Designing a minibinder against an Aneurinibacillus L,D-transpeptidase

The surface this 89-residue minibinder covered on the Aneurinibacillus L,D-transpeptidase had two parts: a largely hydrophobic set of strands near the N-terminus, and a group of loops mixing greasy, polar and basic side chains. None of these binders was made or assayed, so every structure and binding effect here is a prediction.

Target sequence: MIVSSVILCNPSTLIFNNDSVITFLLPIHARPTLSSYDKKGGDRLAYSIHVSLFAHTLTLQQNNRAIKTYPIGVGKMLTRTPIGTFYIINKAPNPGGPYGTMWIGLSKKHYGIHGTNNPASIGKNVSKGCIRMHNRDVNELARIVPIGTPVYIRP

Starting binder: QYTIPVSNSPQFRRRMAKWIEEFIKMAEEEGEPEYDDFIKYLKKLLKDFKKGKISVSDLLIKTVMFMMNNGLEGLADYFLDFIEYKLNQ

In the starting model, the binder's N-terminal segment paired with the backbone of target Ser20, Ile22 and Phe24, and helix 3 lay against the same strands. Helices 1 and 4 gathered around target Phe54 and Met77 in the loops. Each step applied one or two swaps to the current lead, initially the starting binder. Swapped residues always belong to the binder.

The first step changed Leu75 to Val and Tyr85 to Leu, both in helix 4, where they had rested on target Met77 and Phe54 respectively. Predicted affinity fell sharply, and the pair was dropped. Val75 touched target Met77 and Leu78, and Leu85 still reached Phe54. The smaller side chains may have fitted less snugly, but neither swap was tried alone.

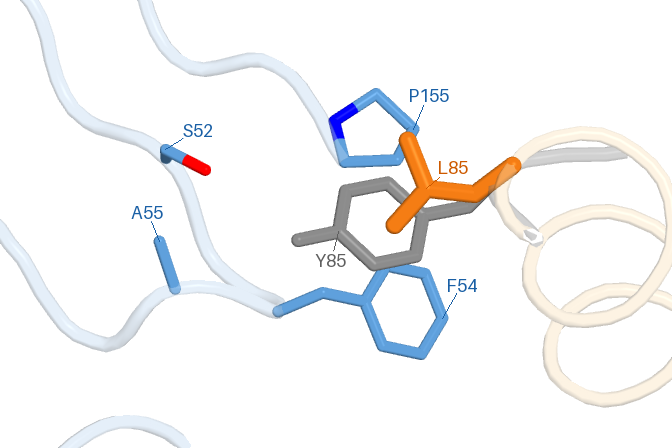
Tyr85 to Leu beside target Phe54 and Pro155, with the old side chain gray, the new one orange and target residues blue. The close-ups each come from a single predicted structure, whose polar contacts are dashed; the text follows the consensus of the predictions, so the two can differ.

Next came Tyr78 to Ile with Asp81 to Leu, also in helix 4. Tyr78 had packed against target Phe54, Met77 and Arg80 and hydrogen-bonded to Asn125. Asp81 had touched target Phe54 and Pro155 and formed a salt bridge with Arg80. This variant came out far behind in the prediction. Ile78 kept the packing partners without the hydrogen bond, while Leu81 retained only Phe54. Losing two polar interactions probably hurt, though their shares could not be separated.

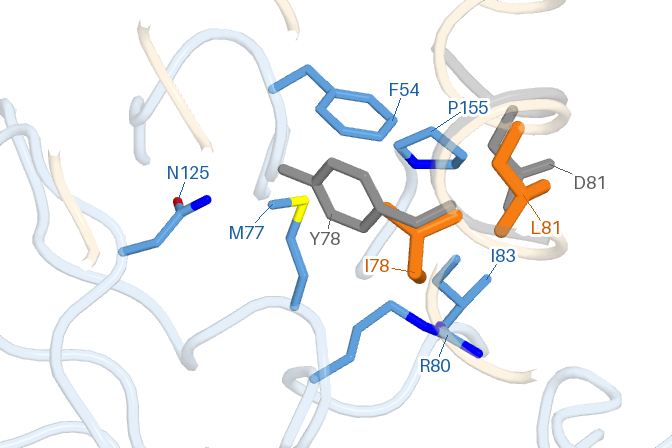
Tyr78 to Ile and Asp81 to Leu among target Phe54, Met77, Arg80 and Asn125.

The third step swapped Gln11 to Asn in helix 1, at a position with no lasting target contact. Predicted affinity held about level, so the current lead stayed. Asn11 made no regular contact either, which likely explains why a shorter amide mattered little.

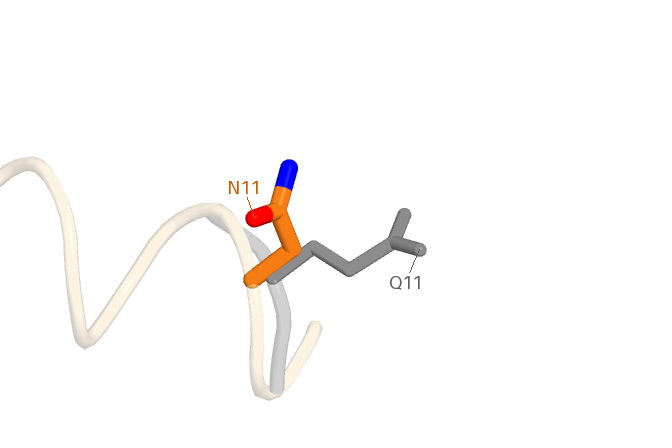
Gln11 to Asn, with no target residue near enough to show.

Asp77 to Glu lengthened a helix 4 acid that had hydrogen-bonded to target His29. The variant was predicted to bind about as well and was not adopted. Glu77 leaned on target Ile28 instead, apparently trading one modest contact for another.

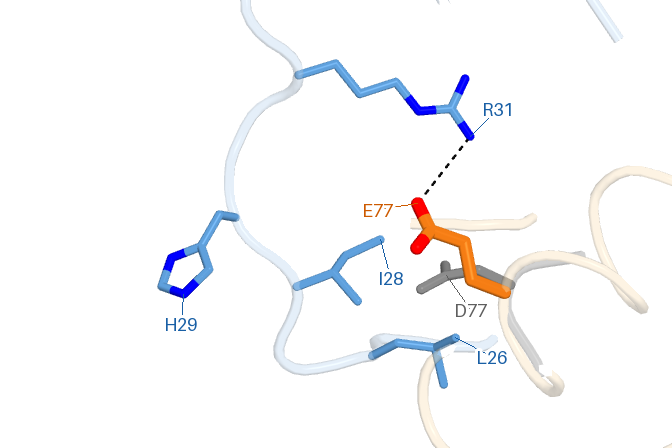
Asp77 to Glu near target Leu26, Ile28 and His29.

The fifth step combined Glu32 to Ala, in the loop after helix 1, with Ala76 to Ser in helix 4. Glu32 had formed a salt bridge with target Lys76, whereas Ala76 only grazed target Leu26. The result was a poorer predicted binder and was set aside. Ala32 just brushed target Leu78, Ser76 remained marginal, and binder Glu30 lost its hold on target Asn125. The missing charge pair seems the likelier cause, although the serine could have contributed.

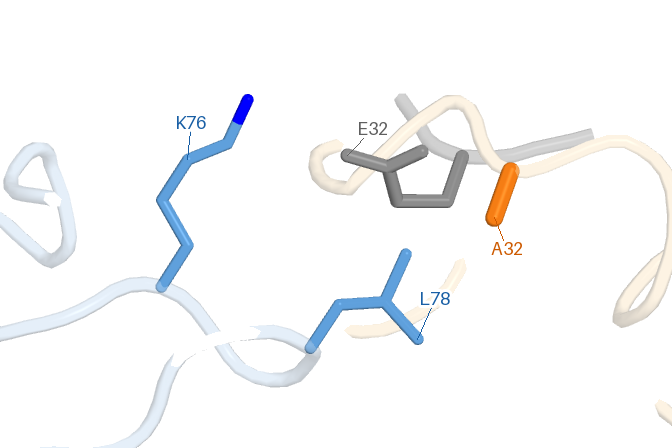
Glu32 to Ala beside target Lys76 and Leu78.

In helix 3, Val64 to Arg replaced a small hydrophobic residue that sat against target Phe24. The prediction scarcely moved, and valine stayed. Arg64 still touched Phe24 and added a hydrogen bond to the backbone of target Ser12, but binder Ile61, Met65 and Leu80 lost contact with target Ile7, Cys9 and Leu26 respectively. The gain and losses may have cancelled.

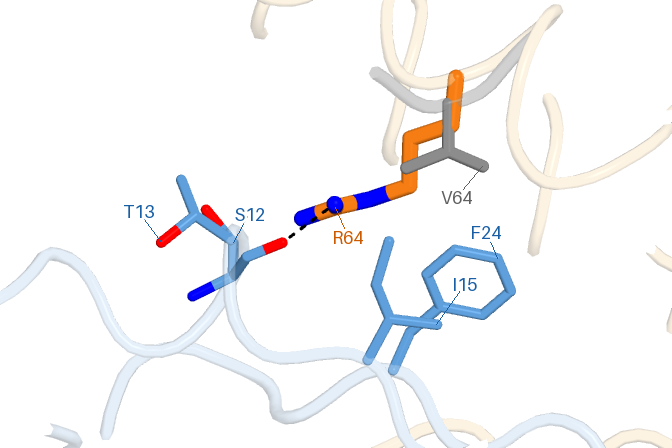
Val64 to Arg near target Ser12 and Phe24.

Tyr2 to Gly removed a ring from the binder's strand, where the residue had covered target Phe24 and Leu26 and shared a backbone hydrogen bond with Phe24. It came out roughly even in the prediction and was not kept. Gly2 lost the packing but preserved the hydrogen bond, suggesting that strand pairing mattered more here than the side chain.

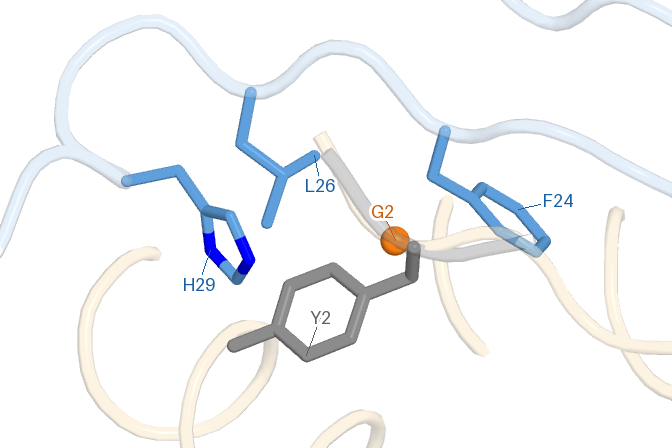
Tyr2 to Gly beside target Phe24 and Leu26.

The eighth step paired Ile61 to Val with Tyr78 to Glu. Ile61, in helix 3, had nestled among target Ile7, Ile15, Asn17 and Ile22, while Tyr78 spanned target Phe54, Met77, Arg80 and Asn125. Together the swaps were predicted to destabilize the complex severely and were discarded. The binder could not be placed reliably, so its new contacts were unknown. Trimming one hydrophobic contact while replacing an aromatic ring with a charge might have weakened both halves of the interface.

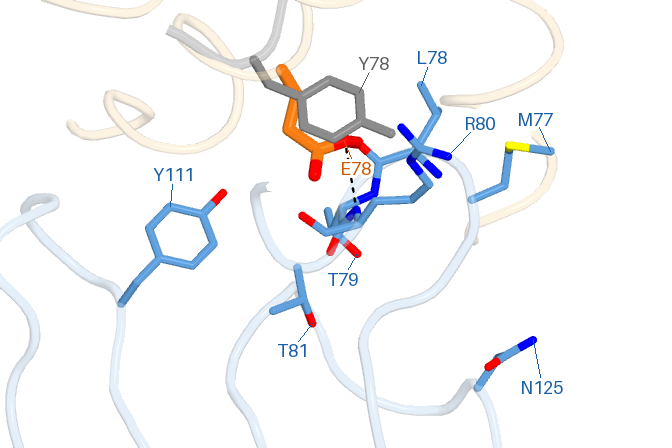
Tyr78 to Glu with target Met77, Arg80 and Asn125.

Tyr2 to Phe returned to the strand residue lying over target Phe24 and Leu26. Predicted binding was essentially unchanged, and the current lead stood. Phe2 reproduced both the packing and the backbone bond. As with glycine, the position appeared to ask little of its side chain.

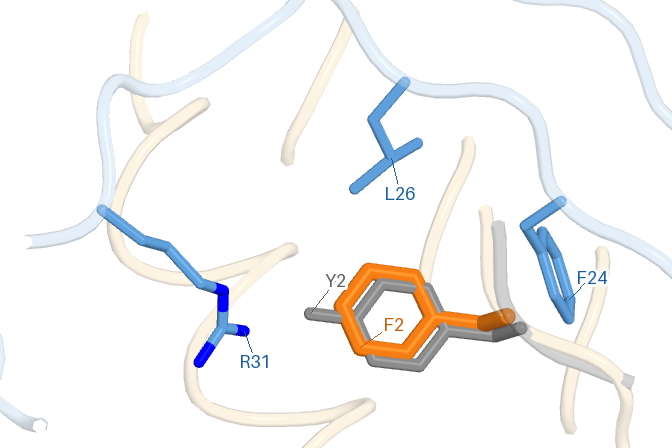
Tyr2 to Phe near target Phe24, Leu26 and Arg31.

The tenth step changed Ala27 to Gly and Tyr78 to Phe. Ala27, in helix 1, had touched target Met77, and Tyr78 had combined its ring packing with the bond to target Asn125. The design was predicted to bind much worse and was left behind. Phe78 kept target Phe54, Met77 and Arg80 but lacked the hydrogen bond, and Gly27 hardly reached Met77. The lost hydroxyl, the lost methyl group and glycine's tendency to loosen helices were all plausible causes.

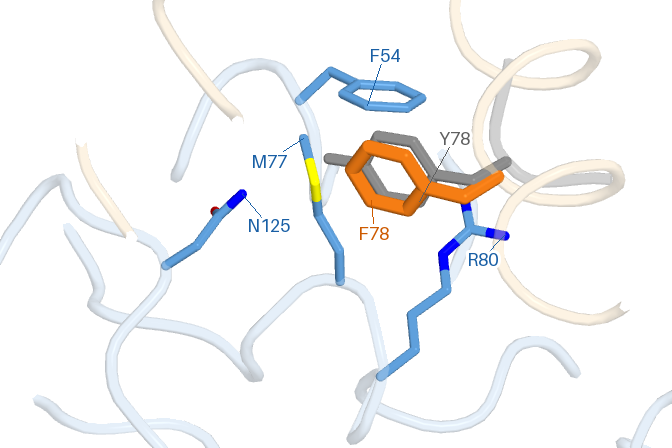
Tyr78 to Phe among target Phe54, Met77, Arg80 and Asn125.

Met67 to Leu altered a helix 3 residue that had no persistent contact with the target. Predicted affinity rose, and this design became the current lead. Leu67 also stayed off the target, although binder Leu75 now reached target Leu78. The contacts do not really explain the gain, but leucine may have settled the binder's own helical packing.

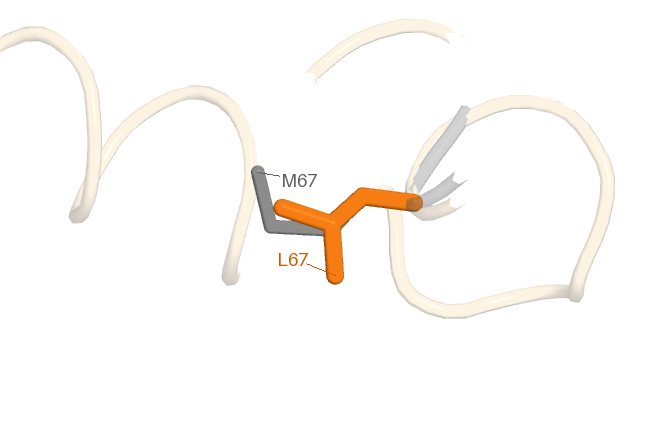
Met67 to Leu, with no target residue within drawing range.

On that background came Ile39 to Leu in helix 2, together with Asp77 to Glu. Ile39 had no regular target partner, and Asp77 in this model lay against target Leu26. The pair came out ahead in the prediction, and both swaps joined Leu67 in the current lead. Leu39 remained off the interface, and Glu77 only skimmed target Leu26, Pro27 and His29. Binder Met68 gained a backbone hydrogen bond to target Asn10 while leaving Cys9, and binder Leu75 lost target Leu78. Since Glu77 had been neutral earlier, an internal adjustment by Leu39 is a tempting explanation, but the background had changed and Leu39 was never tried alone.

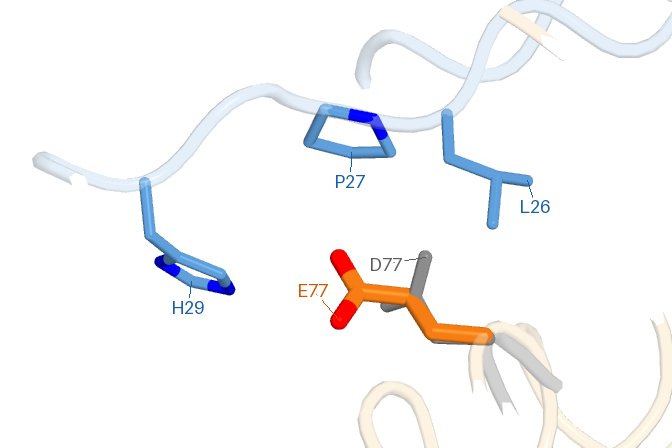
Asp77 to Glu beside target Leu26, Pro27 and His29.

Tyr78 to Trp then enlarged the ring that touched target Phe54, Met77 and Arg80 and hydrogen-bonded to Asn125. This single swap gave a far poorer predicted binder, so tyrosine stayed. Trp78 touched all of those residues but made no hydrogen bond to Asn125. Isoleucine and phenylalanine had lost that bond too, which suggests that the site favored a ring with a well-placed hydroxyl. Tryptophan's bulk may have added to the cost.

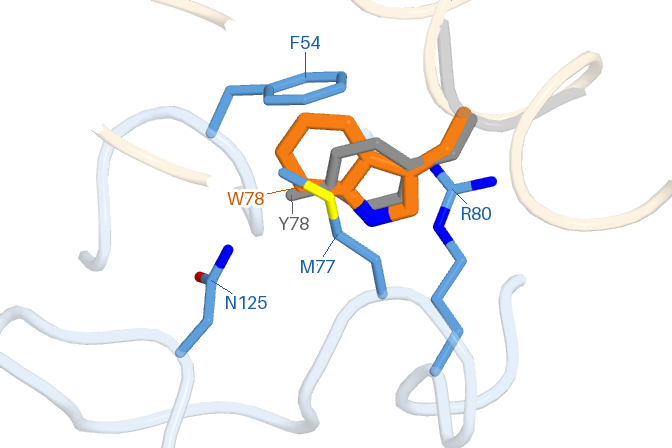
Tyr78 to Trp among target Phe54, Met77, Arg80 and Asn125.

Another step combined Ser9 to Gly, in the loop before helix 1, with Lys51 to Glu in helix 2. Neither original residue engaged the target consistently. Predicted affinity was about the same, and the pair was not retained. The replacements found no steady partners either, so the added flexibility and reversed charge probably had little to act on.

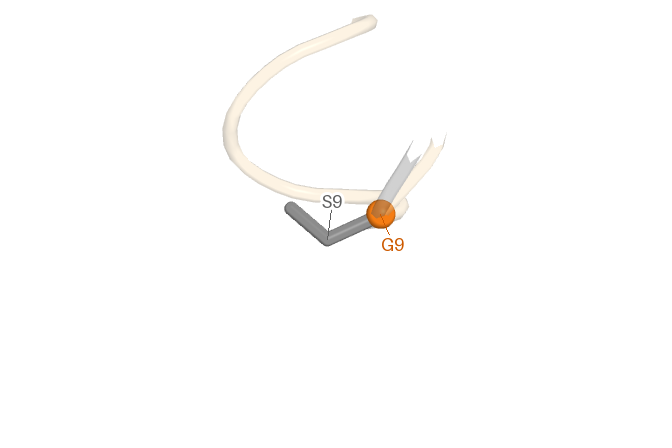
Ser9 to Gly, with no target residue close enough to appear.

Lys51 to Glu was also tried alone, at the same non-contacting position. It came out level with the current lead in the prediction and was not adopted. Glu51 again stayed clear of the target, making it unlikely that the previous pair had hidden two large opposing effects.

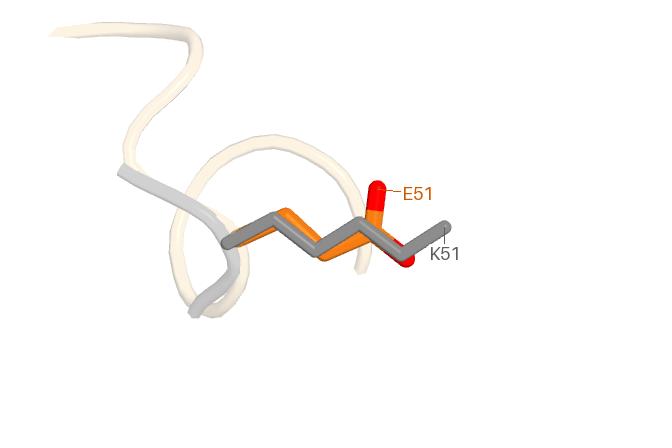
Lys51 to Glu, with no target residue nearby to draw.

The best design overall carried Ile39 to Leu, Met67 to Leu and Asp77 to Glu. It was predicted to bind far better than the starting binder, with a confidently modelled interface.

Final binder: QYTIPVSNSPQFRRRMAKWIEEFIKMAEEEGEPEYDDFLKYLKKLLKDFKKGKISVSDLLIKTVMFLMNNGLEGLAEYFLDFIEYKLNQ

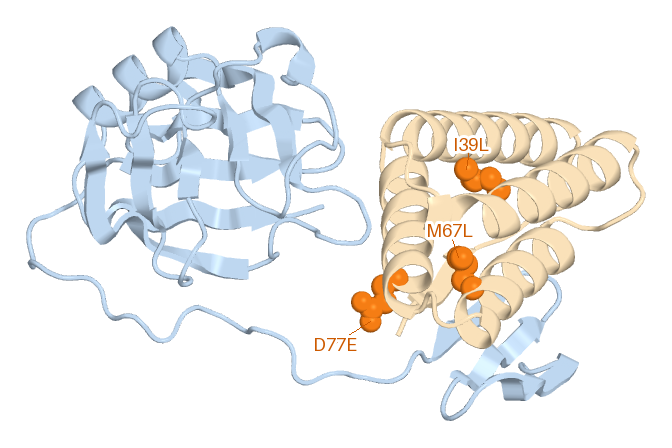
The whole final complex, with the target pale blue, the binder pale orange and the swapped side chains Leu39, Leu67 and Glu77 as orange spheres.

On the target's strands, the predictions favor backbone pairing through binder positions 2, 4 and 6, backed by hydrophobic side chains such as binder Leu60, Ile61 and Leu80 over target Ile22, Phe24 and Leu26. Binder positions 2 and 64 tolerated very different side chains. On the loops, the clearest preference is tyrosine at binder position 78, packing against target Phe54, Met77 and Arg80 while bonding to Asn125. Evidence from paired swaps also supports acids at binder positions 32 and 81, facing target Lys76 and Arg80, and keeping binder Ala27, Leu75 and Tyr85 around target Met77 and Phe54. The predictions argue against replacing Tyr78, removing those salt bridges or shrinking that hydrophobic cover. They favor leaving those contacts intact and exploring conservative swaps behind the interface or at its edge.